A threonine in a surface loop sits at the centre of this site on a DSBH domain-containing protein from Streptomyces. The binder is a nanobody, numbered sequentially rather than by an antibody scheme. All structures and binding outcomes here are computed predictions, and none comes from an assay.

Target: MNAMNTNTTPVNLATALASFDEVYSPRIVARMNDYDVRIAHTLGDHVWHVHEDTDEFFLVLDGRFDIALRDADGKETTVELTKGDTFVVPRGTEHKPSSTGGSILMFEPSGTASTGDRHEGEIPDHVDSTTGHALG

Starting binder: QVQLVESGGGLVQAGGSLRLSCAASGSISSFKYMGWYRQAPGKQRELVAAIRNKDITAYADSVKGRFTLSRDNAKNTVYLQMNSLKPEDTAVYYCNVYDDDEYWGQGTQVTVSS

Folding the sequences together gives this model.
Amino acid sequence: MNAMNTNTTPVNLATALASFDEVYSPRIVARMNDYDVRIAHTLGDHVWHVHEDTDEFFLVLDGRFDIALRDADGKETTVELTKGDTFVVPRGTEHKPSSTGGSILMFEPSGTASTGDRHEGEIPDHVDSTTGHALG
Amino acid sequence: QVQLVESGGGLVQAGGSLRLSCAASGSISSFKYMGWYRQAPGKQRELVAAIRNKDITAYADSVKGRFTLSRDNAKNTVYLQMNSLKPEDTAVYYCNVYDDDEYWGQGTQVTVSS
């Protein structure tokens, strides 16, 4: 599904974001090598999660996007991002996104689950546990 | 430029209620994202409640069911109704809005005594 049709025509990100309303429900807009380029609306708290073997790249397209991070000792820090900022969450780093509203672009390997290899607690109702949806 | 002024903070006993207001110097009807953050001493600033578009809202788990975010476009004001307050709600509360730029209020202190 994902690999077969993602790169056949240009994708305008504003138009693509306007085509769906679901929060934290990534859409795949392109494929490059073994990676997805994904977009999502952000609002409220995501879940604490981790990708053990993969880094995760973020670009903030609109609004505000905060990433709470845990170090090896469990100490929490928060990276506060706004439109135009980029950040990479390194593999193995537990993190929890949150937002007063916005949209993001992500690069991550195809098949990466939005709620990580593992997560803490129940998945919030507004968080879609997925490996990415086709745009459309 | 948009300026935000928070009000409605104060000292309240546990179980009580407060209503925070965030008055904007310009129209808020075009703002896409609005919300409230709070920061307790020695803690990181955390999201409390957020609204996208007219009706889409999200709340921190610690306040869900107790706090209600709303807005009044005629008064250019965003409200946070806080019920069943607990000592752990003690913090400075900041209004945050986003139009093509991000704007912050100056903060209002909420202190909840046991």

That threonine, target Thr100, meets binder Tyr37, Leu47, Ala50 and Asn96. The target's Leu43 offers a hydrophobic surface to CDR2, while its Asp62, Arg64 and Glu80 form salt bridges with binder Lys32, Glu102 and Arg45, respectively. Each candidate is made from the best design so far, the incumbent, and compared with it.

## Candidate 1: Y33K and R52L

Binder Tyr33, in CDR1, rests on target Gly101 and Gly102. In CDR2, Arg52 lies against target His41 and Leu43 and hydrogen-bonds to His41 and the Asp21 backbone. Once Y33K and R52L are introduced, the predicted interaction weakens greatly, and both are dropped. No reliable pose emerges, and their effects cannot be separated.

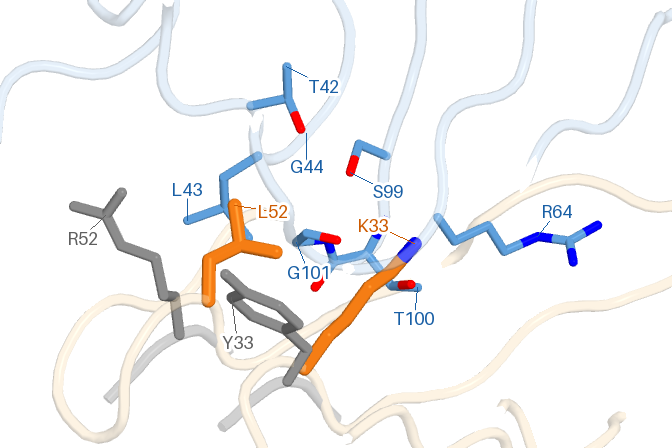
Y33K and R52L overlaid on the earlier pose near target Leu43 and Gly101, with old side chains gray, new ones orange and target residues blue. The close-ups each come from a single predicted structure, whose polar contacts are dashed; the description keeps to bonds found in a majority of the models.

## Candidate 2: Y33L

Here only the ring lying on target Gly101 and Gly102 is replaced. Assuming the binder acquires Y33L, the complex is expected to be far less stable, so Tyr33 stays. The model finds no convincing arrangement. A branched side chain may fit the exposed glycine backbone less well than a flat one.

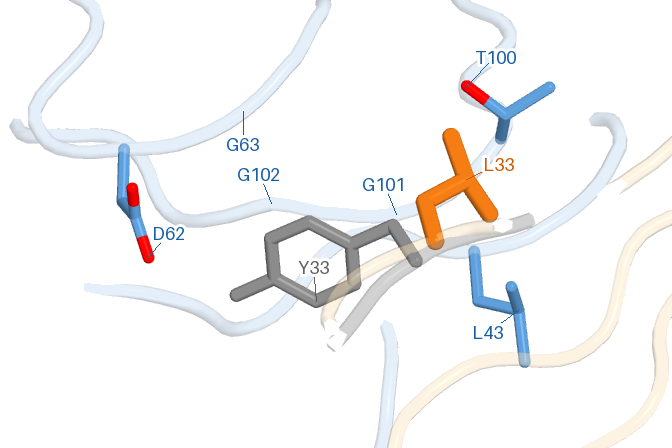
Y33L overlaid on the earlier pose beside target Gly101 and Gly102.

## Candidate 3: Y33D

The same ring over the target's glycines gives way to a small acid. If Y33D were made, predicted binding would be essentially untouched, and the incumbent stands. Asp33 contacts target Leu43 and Gly101, while binder Arg52 trades its bond to the Asp21 backbone for bonds to the Thr42 and Gly102 backbones. This rearrangement may compensate for the missing ring.

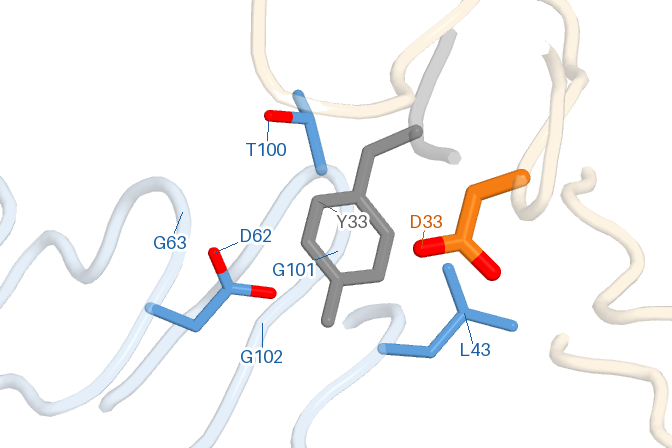
Y33D with target Leu43, Gly101 and Gly102.

## Candidate 4: A58L and Y98D

Ala58, in CDR2, touches target Leu43. Tyr98, in CDR3, lies on target Asp62 and Gly63 and hydrogen-bonds to both. The expectation is that A58L with Y98D leaves binding about unchanged, and neither is kept. In a shifted pose, Leu58 reaches target His126, while Asp98 pairs with Arg64 and bonds to Thr100. The new contacts plausibly offset the old.

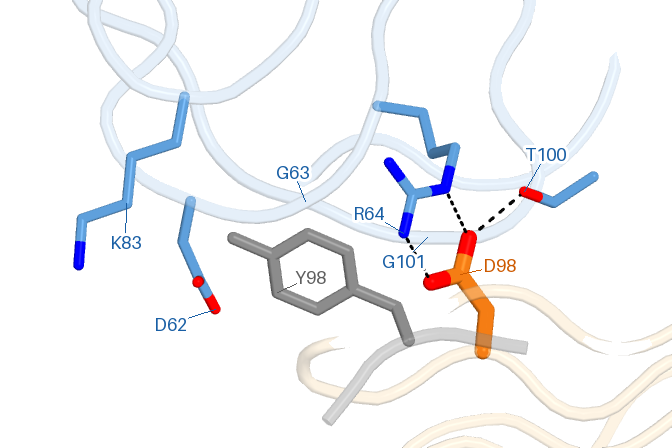
Y98D among target Asp62, Gly63, Arg64 and Thr100.

## Candidate 5: G35H

Gly35, in CDR1, has no lasting contact with the target. For the G35H variant, predicted binding persists much as before, so the glycine remains. His35 meets target Thr100 and bonds to its backbone, but the pose moves, and binder Tyr37 no longer leans on that threonine. Gains and losses appear to cancel.

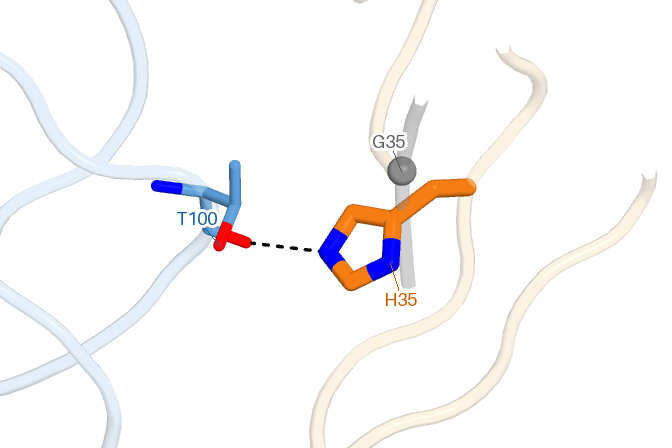
G35H beside target Thr100.

## Candidate 6: Y98L

Binder Tyr98 hydrogen-bonds to target Asp62 and the Gly63 backbone. Once Y98L is introduced, the modelled interaction weakens, and the edit is set aside. No dependable pose is found. Leucine's side chain cannot form hydrogen bonds, a likely handicap on this polar patch.

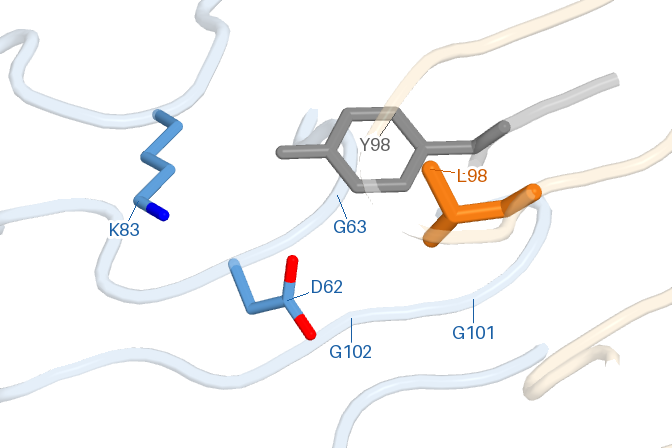
Y98L near target Asp62 and Gly63.

## Candidate 7: Y33F

Binder Tyr33, over target Gly101 and Gly102, loses only its hydroxyl. Assuming the binder acquires Y33F, the complex is predicted to be about as stable as before, and the incumbent holds. Phe33 covers both glycines and also target Gly63, suggesting that the hydroxyl is dispensable at this stage.

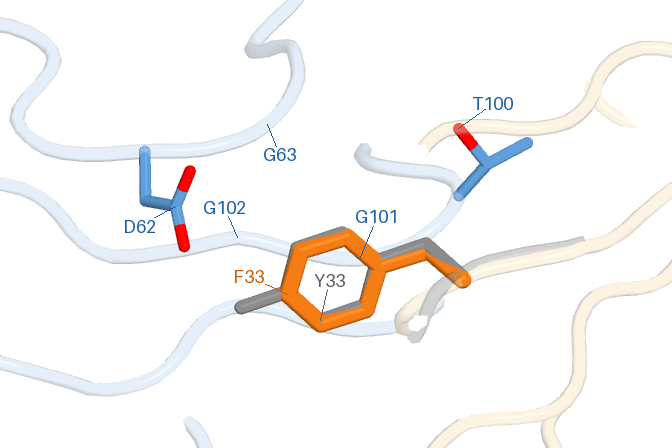
Y33F against target Gly63, Gly101 and Gly102.

## Candidate 8: I56K

Ile56, in CDR2, sits against target Leu43. If I56K were made, predicted binding would be greatly improved, and this candidate becomes the incumbent. Lys56 still touches Leu43, while binder Arg52 lets go of target His41. The contacts do not explain so large a gain, though lysine may suit a spot where its hydrocarbon stem meets leucine and its charge is near target Asp21.

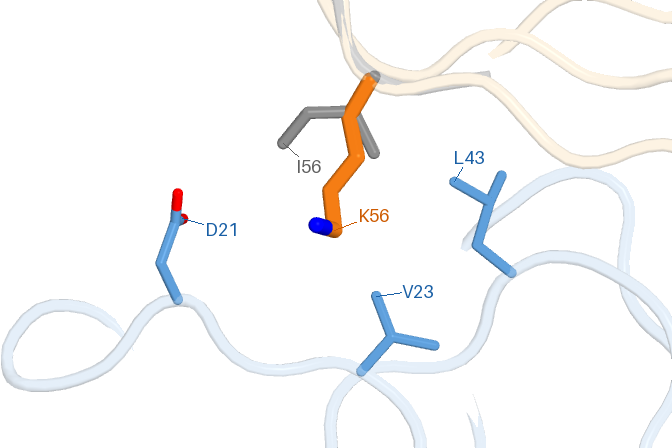
I56K with target Asp21, Val23 and Leu43.

## Candidate 9: Y98Q and E102Y

In CDR3, Tyr98 engages target Asp62 and Gly63, and Glu102 forms a salt bridge with target Arg64. The prediction is that Y98Q with E102Y weakens binding sharply, so neither is adopted. Gln98 contacts target Arg64 and Thr100, and Tyr102 bonds to the Gly63 and Lys83 backbones. The lost charge pair is a plausible cause, but this double edit cannot establish it.

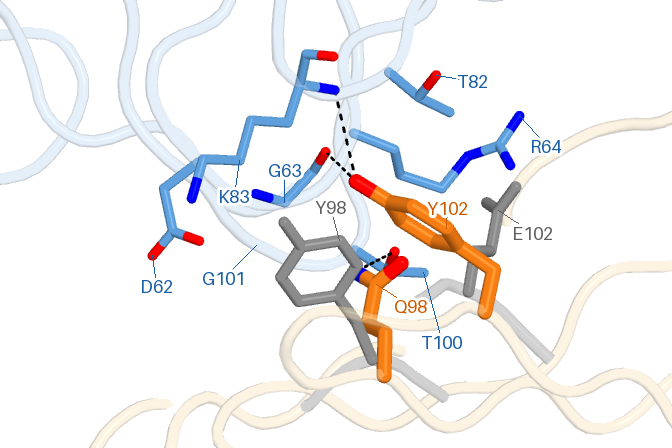
Y98Q and E102Y near target Gly63, Arg64, Lys83 and Thr100.

## Candidate 10: E102D

Binder Glu102, the partner of target Arg64, is shortened by one carbon. For the E102D variant, computed binding stays about level, and glutamate is retained. Asp102 preserves the salt bridge and touches target Thr82, so the exact length of the acid seems to matter little.

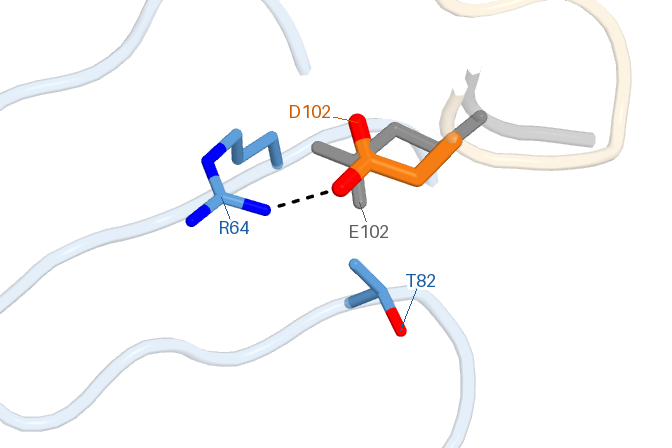
E102D with target Arg64 and Thr82.

## Candidate 11: T57N

Thr57, in CDR2, only grazes target Leu43. Once T57N is introduced, the predicted interaction weakens markedly, and the edit is discarded. Asn57 makes no persistent contact, and binder Tyr33 and Gln44 lose their packing against target Asp62 and Thr77. The local contacts offer no explanation, but the beta-branched threonine may help hold CDR2 in shape.

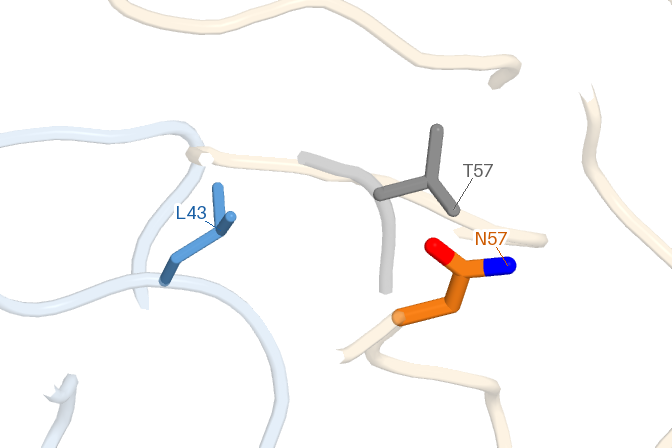
T57N near target Leu43.

## Candidate 12: A58R

Binder Ala58 places a methyl group on target Leu43. Assuming the binder acquires A58R, the modelled complex is much less stable, so alanine stays. Arg58 spreads over target Val23 and Leu43, while binder Tyr33 parts from Asp62 and Gly63. A long, charged side chain may sit poorly on this hydrophobic patch and disturb contacts farther off.

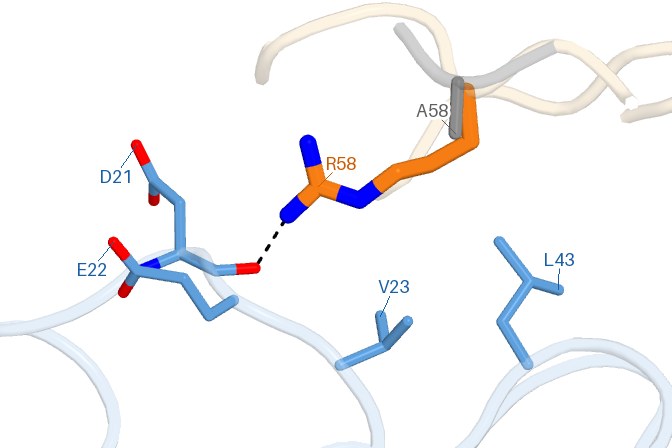
A58R near target Val23 and Leu43, with the old binder overlaid on the new pose.

## Candidate 13: E102Q

Binder Glu102, paired with target Arg64, becomes a neutral amide of similar size. If E102Q were made, binding is predicted to be severely compromised, and the incumbent remains. Gln102 still lies against Arg64 but forms no salt bridge. Since aspartate is tolerated, negative charge is probably what this position supplies.

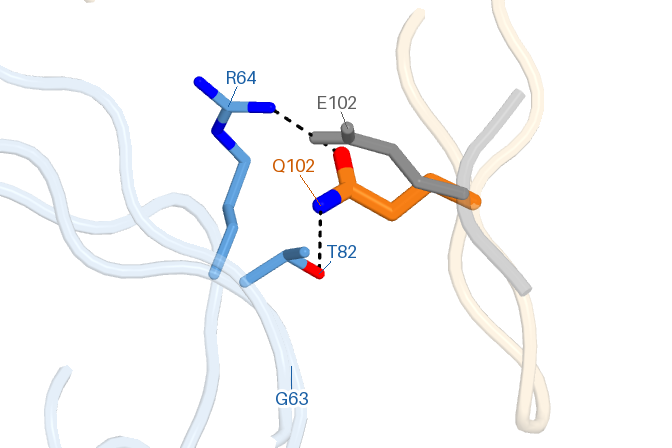
E102Q beside target Arg64.

## Candidate 14: M34A

Met34, in CDR1, makes only glancing contact with target Thr100. The model suggests that M34A strengthens binding, and the edit joins I56K in a new incumbent. Ala34 is just as marginal at the interface, so contacts do not account for the gain. This position usually faces the nanobody's core, and a smaller residue might let CDR1 settle differently.

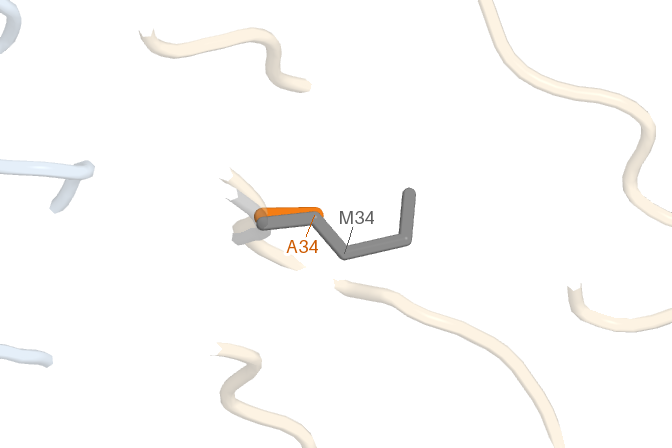
M34A, with no target residue close enough to be drawn.

## Candidate 15: R52N and Y98H

Binder Arg52 now forms a salt bridge with target Asp21, bonds to its backbone and touches Leu43. Binder Tyr98 rests on target Asp62 and Gly63. For the variant with R52N and Y98H, predicted binding improves, and both are carried forward. Asn52 keeps the Leu43 contact, and His98 lies on target Gly63 and Arg64. Binder Lys54 reaches Asp21 and Ala58 reaches His126, while Lys56 leaves Leu43. The smaller polar residues may allow a better fit, but neither can be credited alone.

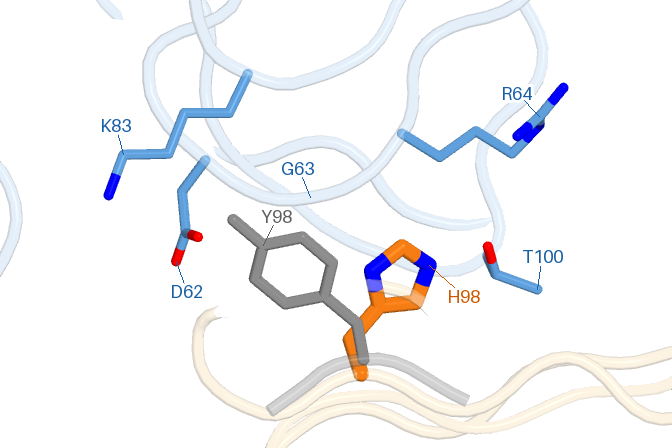
Y98H with target Asp62, Gly63 and Arg64.

## Candidate 16: G35Y

In this incumbent, binder Gly35 just brushes target Thr100. Once G35Y is introduced, the computed interaction weakens drastically, so glycine is kept. No trustworthy pose results. Histidine was accommodated in an earlier background with a shift in pose, and the larger tyrosine may exceed the available room.

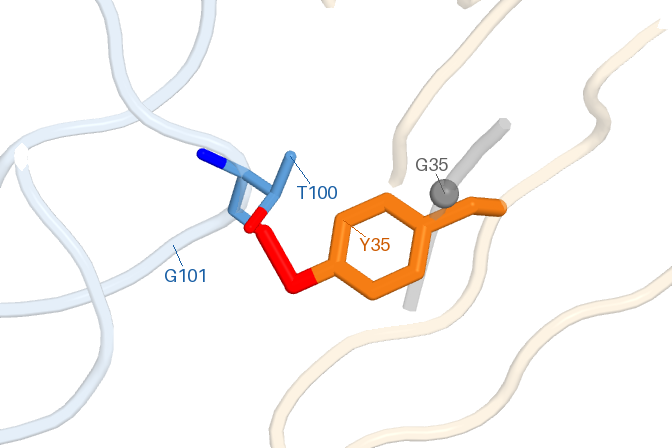
G35Y near target Thr100 and Gly101.

## Candidate 17: N52I

Binder Asn52 sits against target Leu43. Assuming the binder acquires N52I, the complex is expected to be far less stable, and asparagine stays. Ile52 touches target Asp21, Val23 and Leu43, but the pose shifts. Binder Gln44 loses its bonds to target Glu76 and Thr78, and binder Asp61 approaches the like-charged target Asp125. The added hydrophobic contact seems to come at the expense of the wider interface.

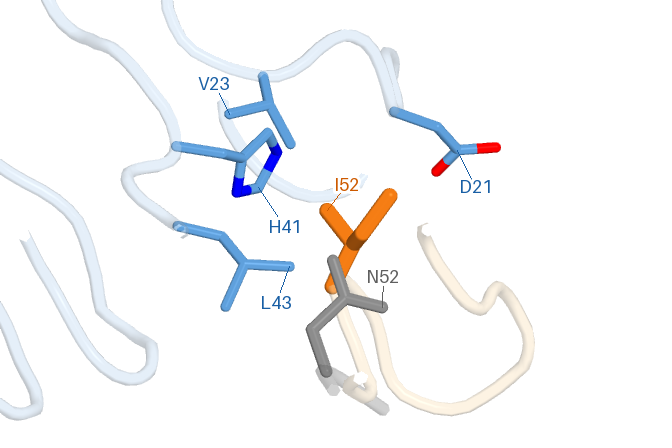
N52I among target Asp21, Val23 and Leu43.

## Candidate 18: K32R

Lys32, in CDR1, forms a salt bridge with target Asp62. If K32R were made, predicted binding would be practically untouched, and the incumbent is unchanged. Arg32 makes the same bridge, so either positive side chain appears to serve.

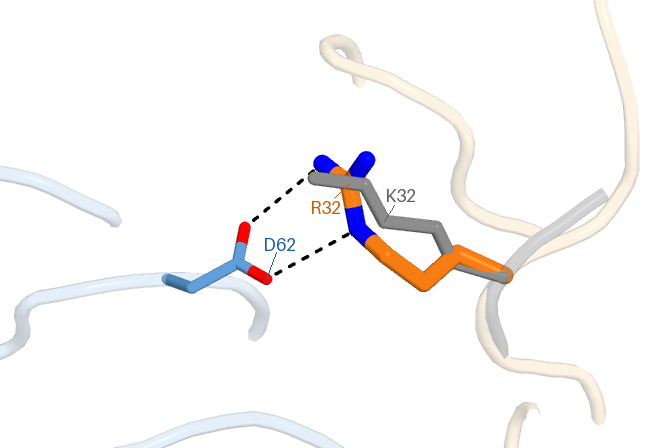
K32R with target Asp62.

## The final design and the target's preferences

The best design is candidate 15, which carries M34A, R52N, I56K and Y98H. Its interface is modelled with confidence, and its predicted binding is far better than that of the starting binder.

Final binder: QVQLVESGGGLVQAGGSLRLSCAASGSISSFKYAGWYRQAPGKQRELVAAINNKDKTAYADSVKGRFTLSRDNAKNTVYLQMNSLKPEDTAVYYCNVHDDDEYWGQGTQVTVSS

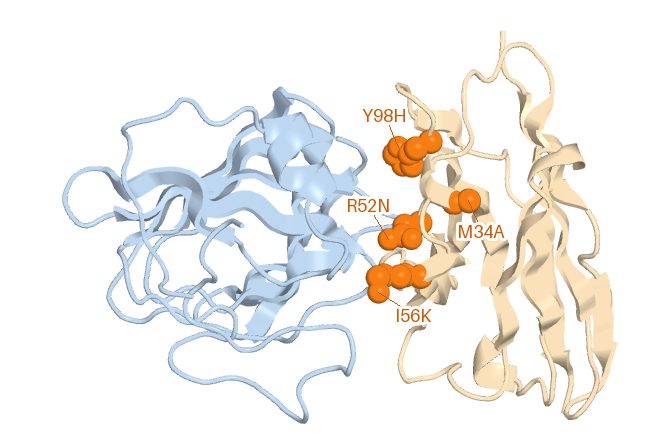
The final complex, with the target pale blue, the binder pale orange and side chains that differ from the start as orange spheres.

The predictions favor an acid at binder position 102 opposite target Arg64, and accept lysine or arginine at 32 opposite Asp62. Tyr33 covers the target's glycines, and phenylalanine or aspartate can stand in for it. Position 98 appears to suit a side chain capable of hydrogen bonding, with histidine favored alongside Asn52. Around target Leu43 and Asp21, the preferred set is Asn52, Lys56, Thr57 and Ala58, and Lys56 brings the largest predicted gain. Alanine is favored at 34, probably for indirect reasons.

Other binder contacts persist from start to finish but are not tested by editing: Tyr37, Leu47, Ala50 and Asn96 surround target Thr100, Gln44 bonds to Thr78, Arg45 pairs with Glu80, and Trp104 lies on Arg64.

The predictions argue against neutralizing binder position 102, and against leucine at 33 or 98, tyrosine at 35, isoleucine at 52, asparagine at 57 and arginine at 58. Extra contacts at one position are a poor guide on this target, because they often come with losses elsewhere.